# Fitting a nanobody to urease subunit beta

A surface built from beta strands and loops poses a mixed chemical problem. At this site on urease subunit beta from Streptomyces coelicolor, greasy leucine, isoleucine and valine side chains lie among charged ones. A binder has to cover the former without stranding the latter away from water.

Target sequence: MIPGEILFADEPVAFNEGREAVRLTVLNTADRPVQVGSHYHFAEANPGLEFDRAAAHGRRLDIAAGTAVRFEPGIPVDVRLIPLAGARVVVGLRGATGGALDA

Starting nanobody: EVQLLESGGGLVQPGGSLRLSCAASGFTLRDYYMSWVRQAPGKGPEWVSGIMEEQDKTYYARSVKGRFTISRDNSKNTLYLQMNSLRAEDTAVYYCARYDPVFYSPPRRRPYEYRGQGTLVTVSS

Predicted complex (target, then binder):
């Protein structure tokens, strides 16, 4: 059992049908484990993590609140990212889902 | 049966070069993330380099970046590690490794990592 590990494979989520979620491969190229919590803005995660940061902009890990993913050096992990909580974005105007609302 | 066979290790002087090979059988190498891991005497394993199954994107540990190059020849189902500008601290047994492409399956335990017997690289005068 790995501390901070979250099982993603069993999450049958209806929003998987839309364009709200993004799937990325993340590789930790640092020499130590990196942990990223559920509410963290993923695009700003530790620079040692290699992934498409533009695609991660405005998004967080699609995992249970208060949990985290631990990225071990040299081991790629596929993650699923969803928009940060508290924001509504008109993603459908650009071929995705959602709408911009006054914060 | 998945098998990985490393070769090309040996004794080399500092500043020298070696090319390691890893012959894969029982699977198609290009379908998997592949990596090189090394273990120096009395130390834990250290990730060295990796190559993604798509687009041949390559990645390197900070300690070897600029000196080592990972590559593969899909027609020979073989992974390579070109090591240049070798240093004494590069002395280790080098293993090639395959990681199964599992969603959120971190390989803290041995079931999701396959590697061969290793090949010894000794960098010494």
């Amino acid at each position: 059992m790995i501390p901070g590990e979250i099982l993603f494979a069993d999450e049958p989520v209806a929003f998987n049908e839309g364009r709200e979620a993004v799937r990325l491969t993340v590789l930790n190229t640092a020499d130590r484990p990196v942990q990223v919590g559920s509410h963290y803005h993923f695009a700003e995660a530790n620079p040692g993590l290699e992934f498409d940061r533009a695609a991660a902009h405005g998004r967080r890990l699609d995992i249970a609140a208060g949990t985290a993913v631990r990225f071990e050096p040299g081991i790629p992990v596929d993650v699923r990212l969803i928009p940060l909580a508290g924001a509504r974005v008109v993603v459908g105007l650009r071929g995705a889902t959602g709408g911009a609302l006054d914060a | 049966e998945v098998q990985l066979l490393e070769s090309g290790g040996g004794l080399v002087q500092p500043g020298g070069s070696l090319r390691l090979s890893c012959a894969a059988s029982g699977f198609t190498l290009r379908d998997y993330y592949m990596s090189w891991v090394r273990q120096a005497p009395g130390k834990g394993p250290e990730w060295v380099s990796g190559i993604m199954e798509e687009q041949d994107k390559t990645y390197y540990a900070r300690s070897v970046k600029g000196r080592f190059t990972i590559s593969r020849d899909n027609s020979k189902n073989t992974l390579y590690l070109q090591m240049n500008s070798l240093r004494a601290e590069d002395t280790a047994v080098y293993y090639c490794a395959r990681y199964d492409p599992v969603f959120y399956s971190p390989p803290r335990r041995r079931p999701y990592e396959y590697r061969g017997q290793g090949t010894l690289v000794t960098v010494s005068s």

All structures and binding outcomes here were computed, not measured. Residues are numbered sequentially along each chain, rather than by an antibody scheme. Each design made one swap in the parent sequence, meaning the best binder up to that point.

## V102P

Val102, in the binder's third binding loop (CDR3), had no lasting contact with the target. With V102P, predicted binding was probably looser, and the swap was dropped. Proline met target Val77 and Asp78, but the binder shifted and its framework Trp47 left target Leu27 and Thr29, which may have outweighed the gain.

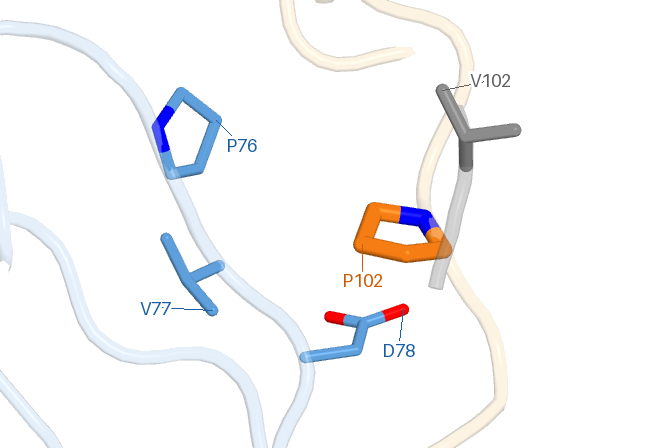
V102P, with the old side chain in gray, the new one in orange, and target Pro76, Val77 and Asp78 in blue. In every panel, a dashed line is a polar contact in that particular model; the text goes by what most predictions agree on, which may be fewer bonds.

## F103N

Phe103 in CDR3 rested against target Phe8, Arg23 and Asp78. Upon F103N, the modelled complex formed about as readily, so the parent sequence stayed. Asparagine held no steady contact, but the binder moved and found possible compensation, including a salt bridge from its Lys65 to target Glu50.

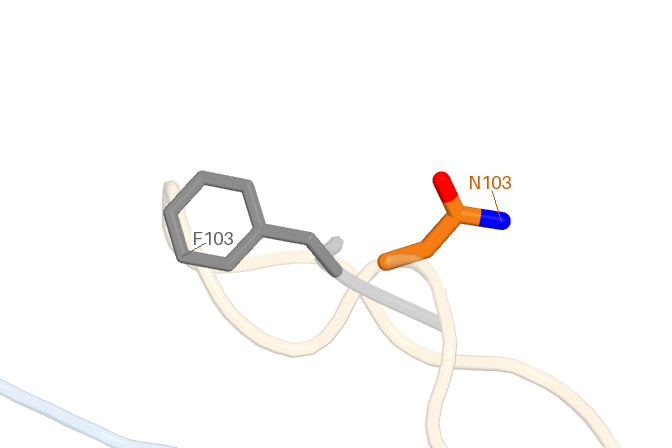
F103N, with the old binder overlaid on the new pose.

## P106D

Pro106 in CDR3 had no regular partner on the target. P106D left the binder with tighter predicted binding and entered the parent sequence. Aspartate found no partner either, though binder Tyr33 gained target Leu27 and binder Pro111 gained target Ile75. Removing proline's backbone constraint may have let the loop settle differently.

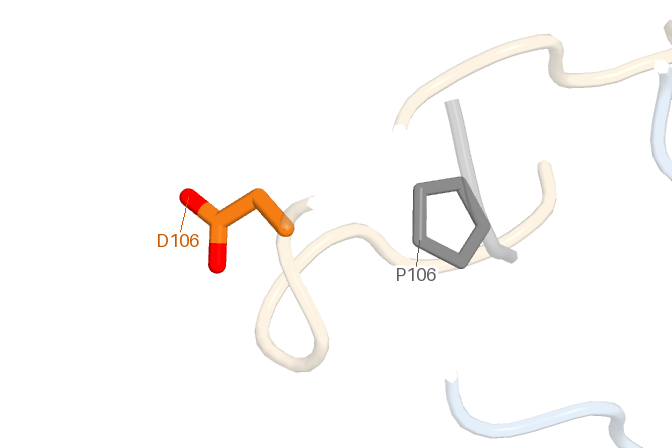
P106D, with the old binder superimposed on the new pose.

## S105M

Ser105, next door, also lacked a steady contact. In predicted binding, the S105M variant was essentially unchanged, and it was not kept. The binder shifted and gained hydrogen bonds to the backbone of target Pro76 and Asp78, but methionine itself found nothing to hold.

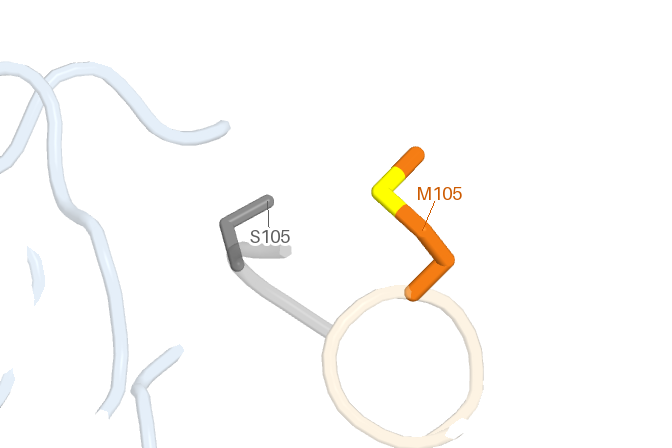
S105M, with the earlier binder laid over the new pose.

## Y59F

Tyr59, in the binder's CDR2 loop, lay against target Leu27 and Glu50. With Y59F, the binder was predicted to hold the target more loosely, so tyrosine stayed. Phenylalanine kept both partners and added target Thr29, but the pose moved and binder Met52 lost target Pro76. The hydroxyl may suit this partly polar patch, although no specific hydrogen bond explained the loss.

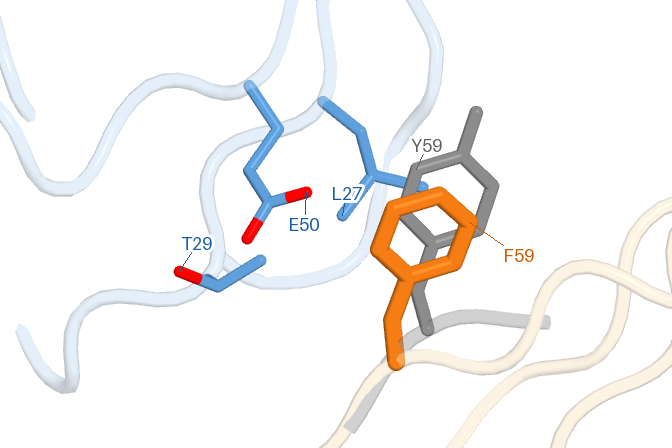
Y59F beside target Leu27, Thr29 and Glu50.

## P101I

Pro101 in CDR3 made no consistent contact. Upon P101I, the computed complex formed more readily, and the swap was carried forward. Isoleucine nestled against target Thr25, Pro76 and Val77, and in the shifted pose binder Met52 reached target Leu27 and binder Tyr104 reached target Val69. A branched hydrocarbon plausibly covered nonpolar surface that proline had left open.

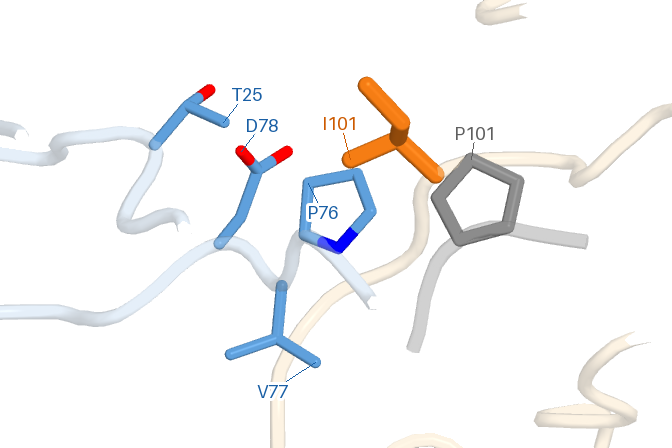
P101I beside target Thr25, Pro76, Val77 and Asp78.

## D106P

Binder Asp106 still had no steady partner when D106P restored the original proline. This left predicted binding far weaker, and aspartate was retained. Proline only grazed target Asp62, while binder Tyr99 lost target Pro76 and binder Phe103 traded target Val79 for Arg23. Both directions of this swap suggested an effect on loop shape.

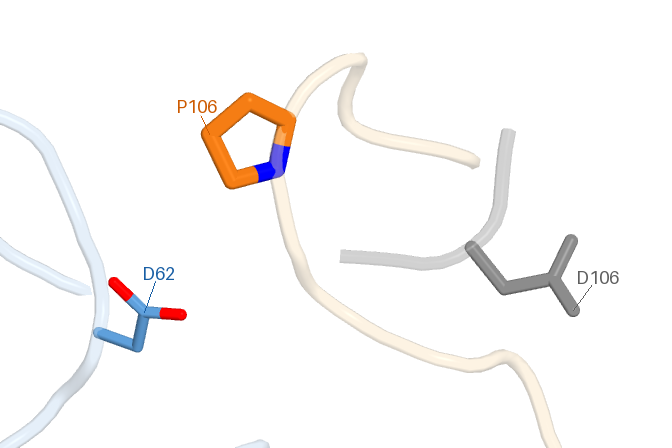
D106P near target Asp62, with the old binder overlaid on the new pose.

## E53P

Glu53 in CDR2 did not engage the target steadily. Binding-wise, the E53P variant was predicted to be improved, and it became the parent sequence. No contacts changed to explain this. Proline may have stiffened the loop, or losing a negative charge may have helped against an acidic target.

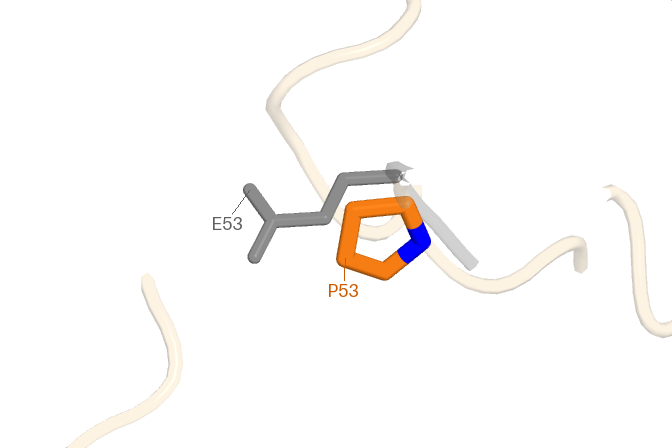
E53P, with no target residue close enough to draw.

## Y59A

Binder Tyr59 now covered target Leu27, Thr29 and Glu50. With Y59A, modelled binding was looser, and the swap was discarded. Alanine scarcely reached those residues, and binder Tyr33 lost target Leu27. A methyl group was presumably too small to replace the ring.

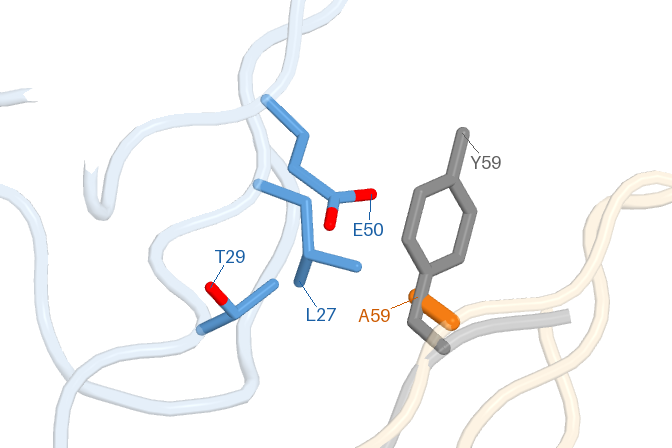
Y59A facing target Leu27, Thr29 and Glu50.

## I101F

Binder Ile101 sat against target Thr25, Pro76 and Val77. Upon I101F, the complex was predicted to form far less readily, so isoleucine stayed. The ring touched target Asp78 in place of Val77, while binder Tyr99 lost target Ile75 and binder Phe103 lost target Val79. Shape and size apparently mattered here as well as greasiness.

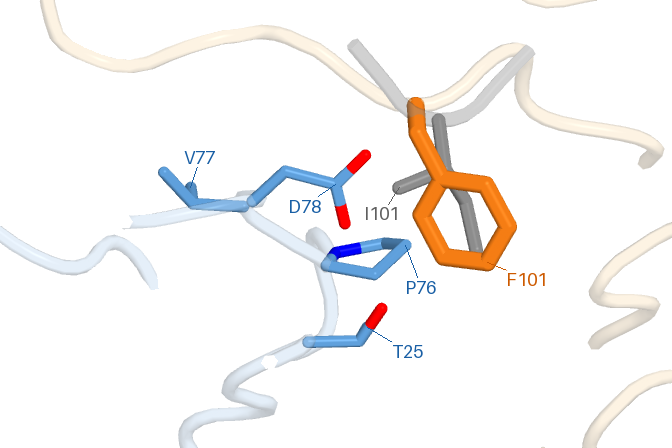
I101F among target Thr25, Pro76, Val77 and Asp78.

## Y104H

Tyr104 in CDR3 touched target Ile63, Val69, Val77 and Val79, and shared a backbone hydrogen bond with target Asp78. Y104H left predicted binding about as tight and was not adopted. Histidine gave up only Ile63, suggesting that a smaller ring sufficed while the backbone bond survived.

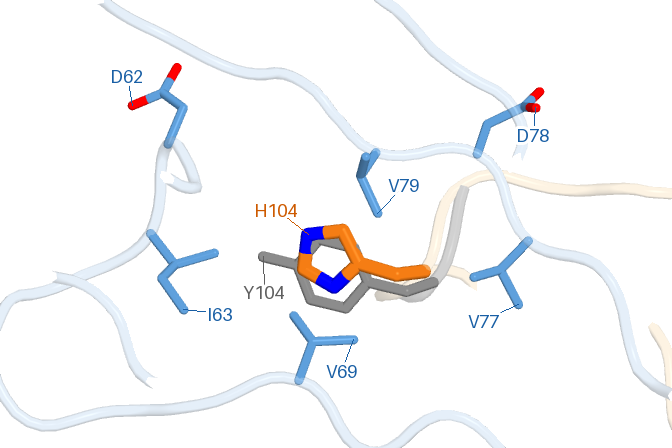
Y104H with target Asp62, Ile63, Val69, Val77, Asp78 and Val79.

## R109Y

Arg109 in CDR3 leaned on target Val77. The R109Y variant's computed binding was much the same, and arginine remained. Tyrosine kept Val77 and added target Ile75, but binder Tyr99 lost that same residue, so the changes may have cancelled.

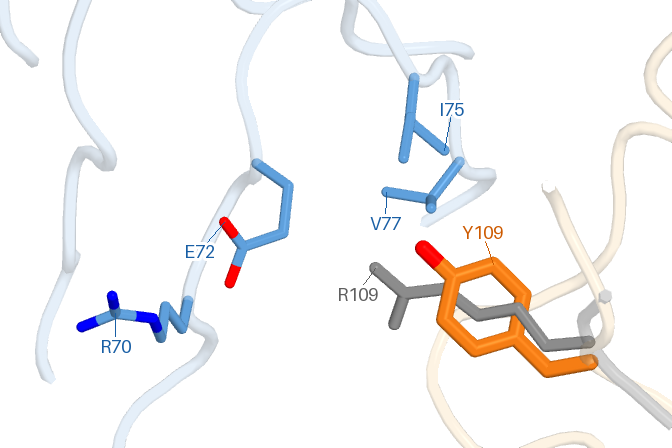
R109Y near target Arg70, Glu72, Ile75 and Val77.

## V102A

By now, the backbone of binder Val102 was hydrogen bonded to that of target Asp78. With V102A, the binder was expected to bind far more loosely, so valine was kept. The bond vanished, the pose shifted, and binder Ile101 lost target Thr25 and Pro76. Valine favors an extended backbone more than alanine does, and may have held this stretch in line with the target strand.

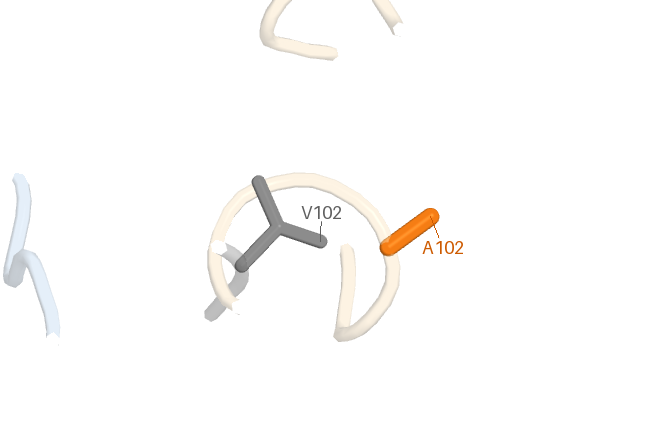
V102A, with the old binder superimposed on the new pose.

## Y99I

Tyr99, near the start of CDR3, lay on target Ile75 and Pro76. Upon Y99I, the predicted complex formed about as readily, and the parent sequence stood. Isoleucine merely brushed target Gly74, Ile75 and Pro76. Gains elsewhere, including a salt bridge from binder Arg62 to target Asp31, may have compensated.

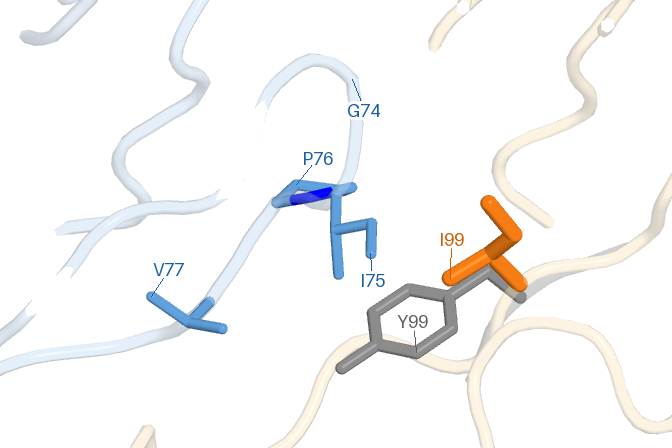
Y99I beside target Gly74, Ile75, Pro76 and Val77.

## Y99V

Y99V replaced the same binder ring, over target Ile75 and Pro76, with a shorter branch. It left modelled binding roughly as tight and was set aside. Valine only skimmed those residues and nothing was gained elsewhere, implying that the ring had contributed little.

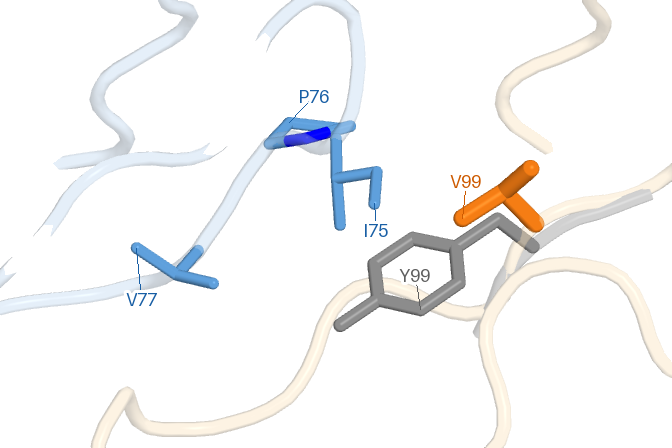
Y99V near target Ile75, Pro76 and Val77.

## Y99M

Y99M put a flexible chain where binder Tyr99 had met target Ile75 and Pro76. In predicted binding, this variant was about level, and tyrosine stayed. Methionine preserved both contacts, though binder Tyr33 lost target Leu27. Fuller contact here seemed to offer no advantage.

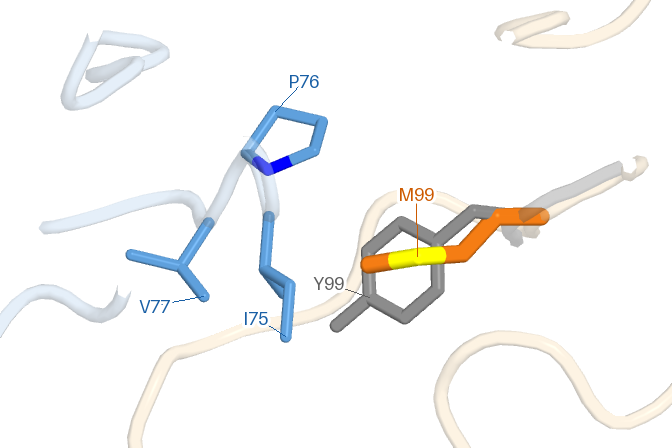
Y99M alongside target Ile75, Pro76 and Val77.

## F103N in a different parent sequence

Binder Phe103 now spread across target Arg23, Asp78, Val79 and Arg80. With F103N on this binder, predicted binding was looser, and phenylalanine was retained. Asparagine made only glancing contact with Arg23 and Asp78, and binder Ile101 lost target Thr25. The swap had been neutral earlier, so the ring likely mattered more once the loop had been reseated.

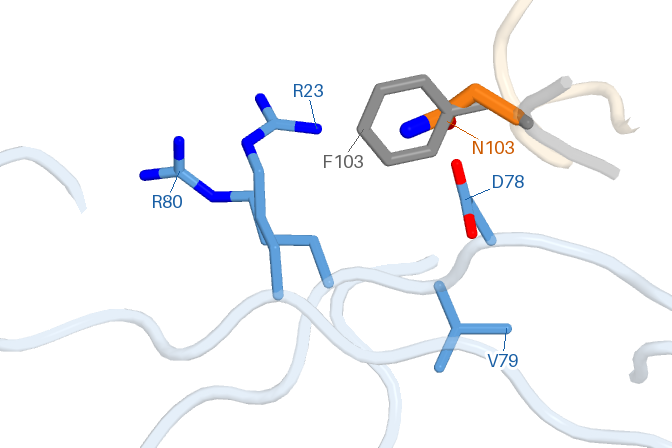
F103N beside target Arg23, Asp78, Val79 and Arg80.

## E53P/P101I/P106D and what the target wants

The best design carried E53P/P101I/P106D. It was predicted to bind far better than the starting nanobody, with a confidently modelled interface.

Final sequence: EVQLLESGGGLVQPGGSLRLSCAASGFTLRDYYMSWVRQAPGKGPEWVSGIMPEQDKTYYARSVKGRFTISRDNSKNTLYLQMNSLRAEDTAVYYCARYDIVFYSDPRRRPYEYRGQGTLVTVSS

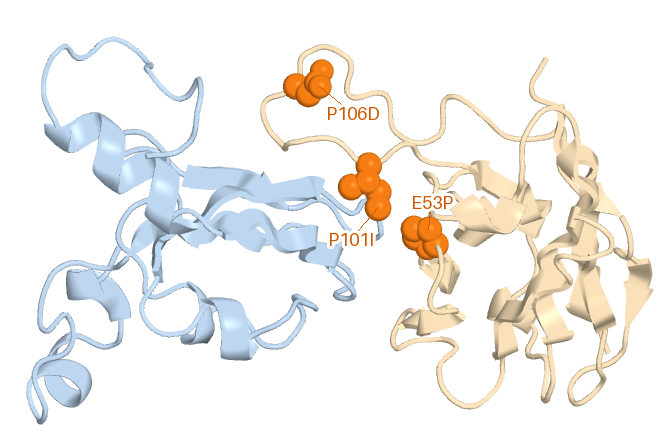
The final complex, with the target in pale blue, the binder in pale orange and the E53P/P101I/P106D side chains as orange spheres.

The predictions favored a CDR3 lying along the target strand from Val77 to Arg80, with binder residues 102 and 104 hydrogen bonded to the backbone of target Asp78. On the binder, that meant a branched isoleucine at 101, a strand-friendly valine at 102, phenylalanine at 103 and a ring, tyrosine or histidine, at 104. A second patch, around target Leu27, Thr29 and Gly74, held binder Tyr33, Trp47, Met52 and Tyr59. Of these only Tyr59 was varied, and it did best with both ring and hydroxyl.

Away from direct contact, the predictions favored proline at binder position 53 and aspartate at 106, while the contact positions 99 and 109 tolerated the swaps tried. They argued most strongly against proline at 106, phenylalanine at 101 and alanine at 102, and also against trimming Tyr59 or a well-seated Phe103.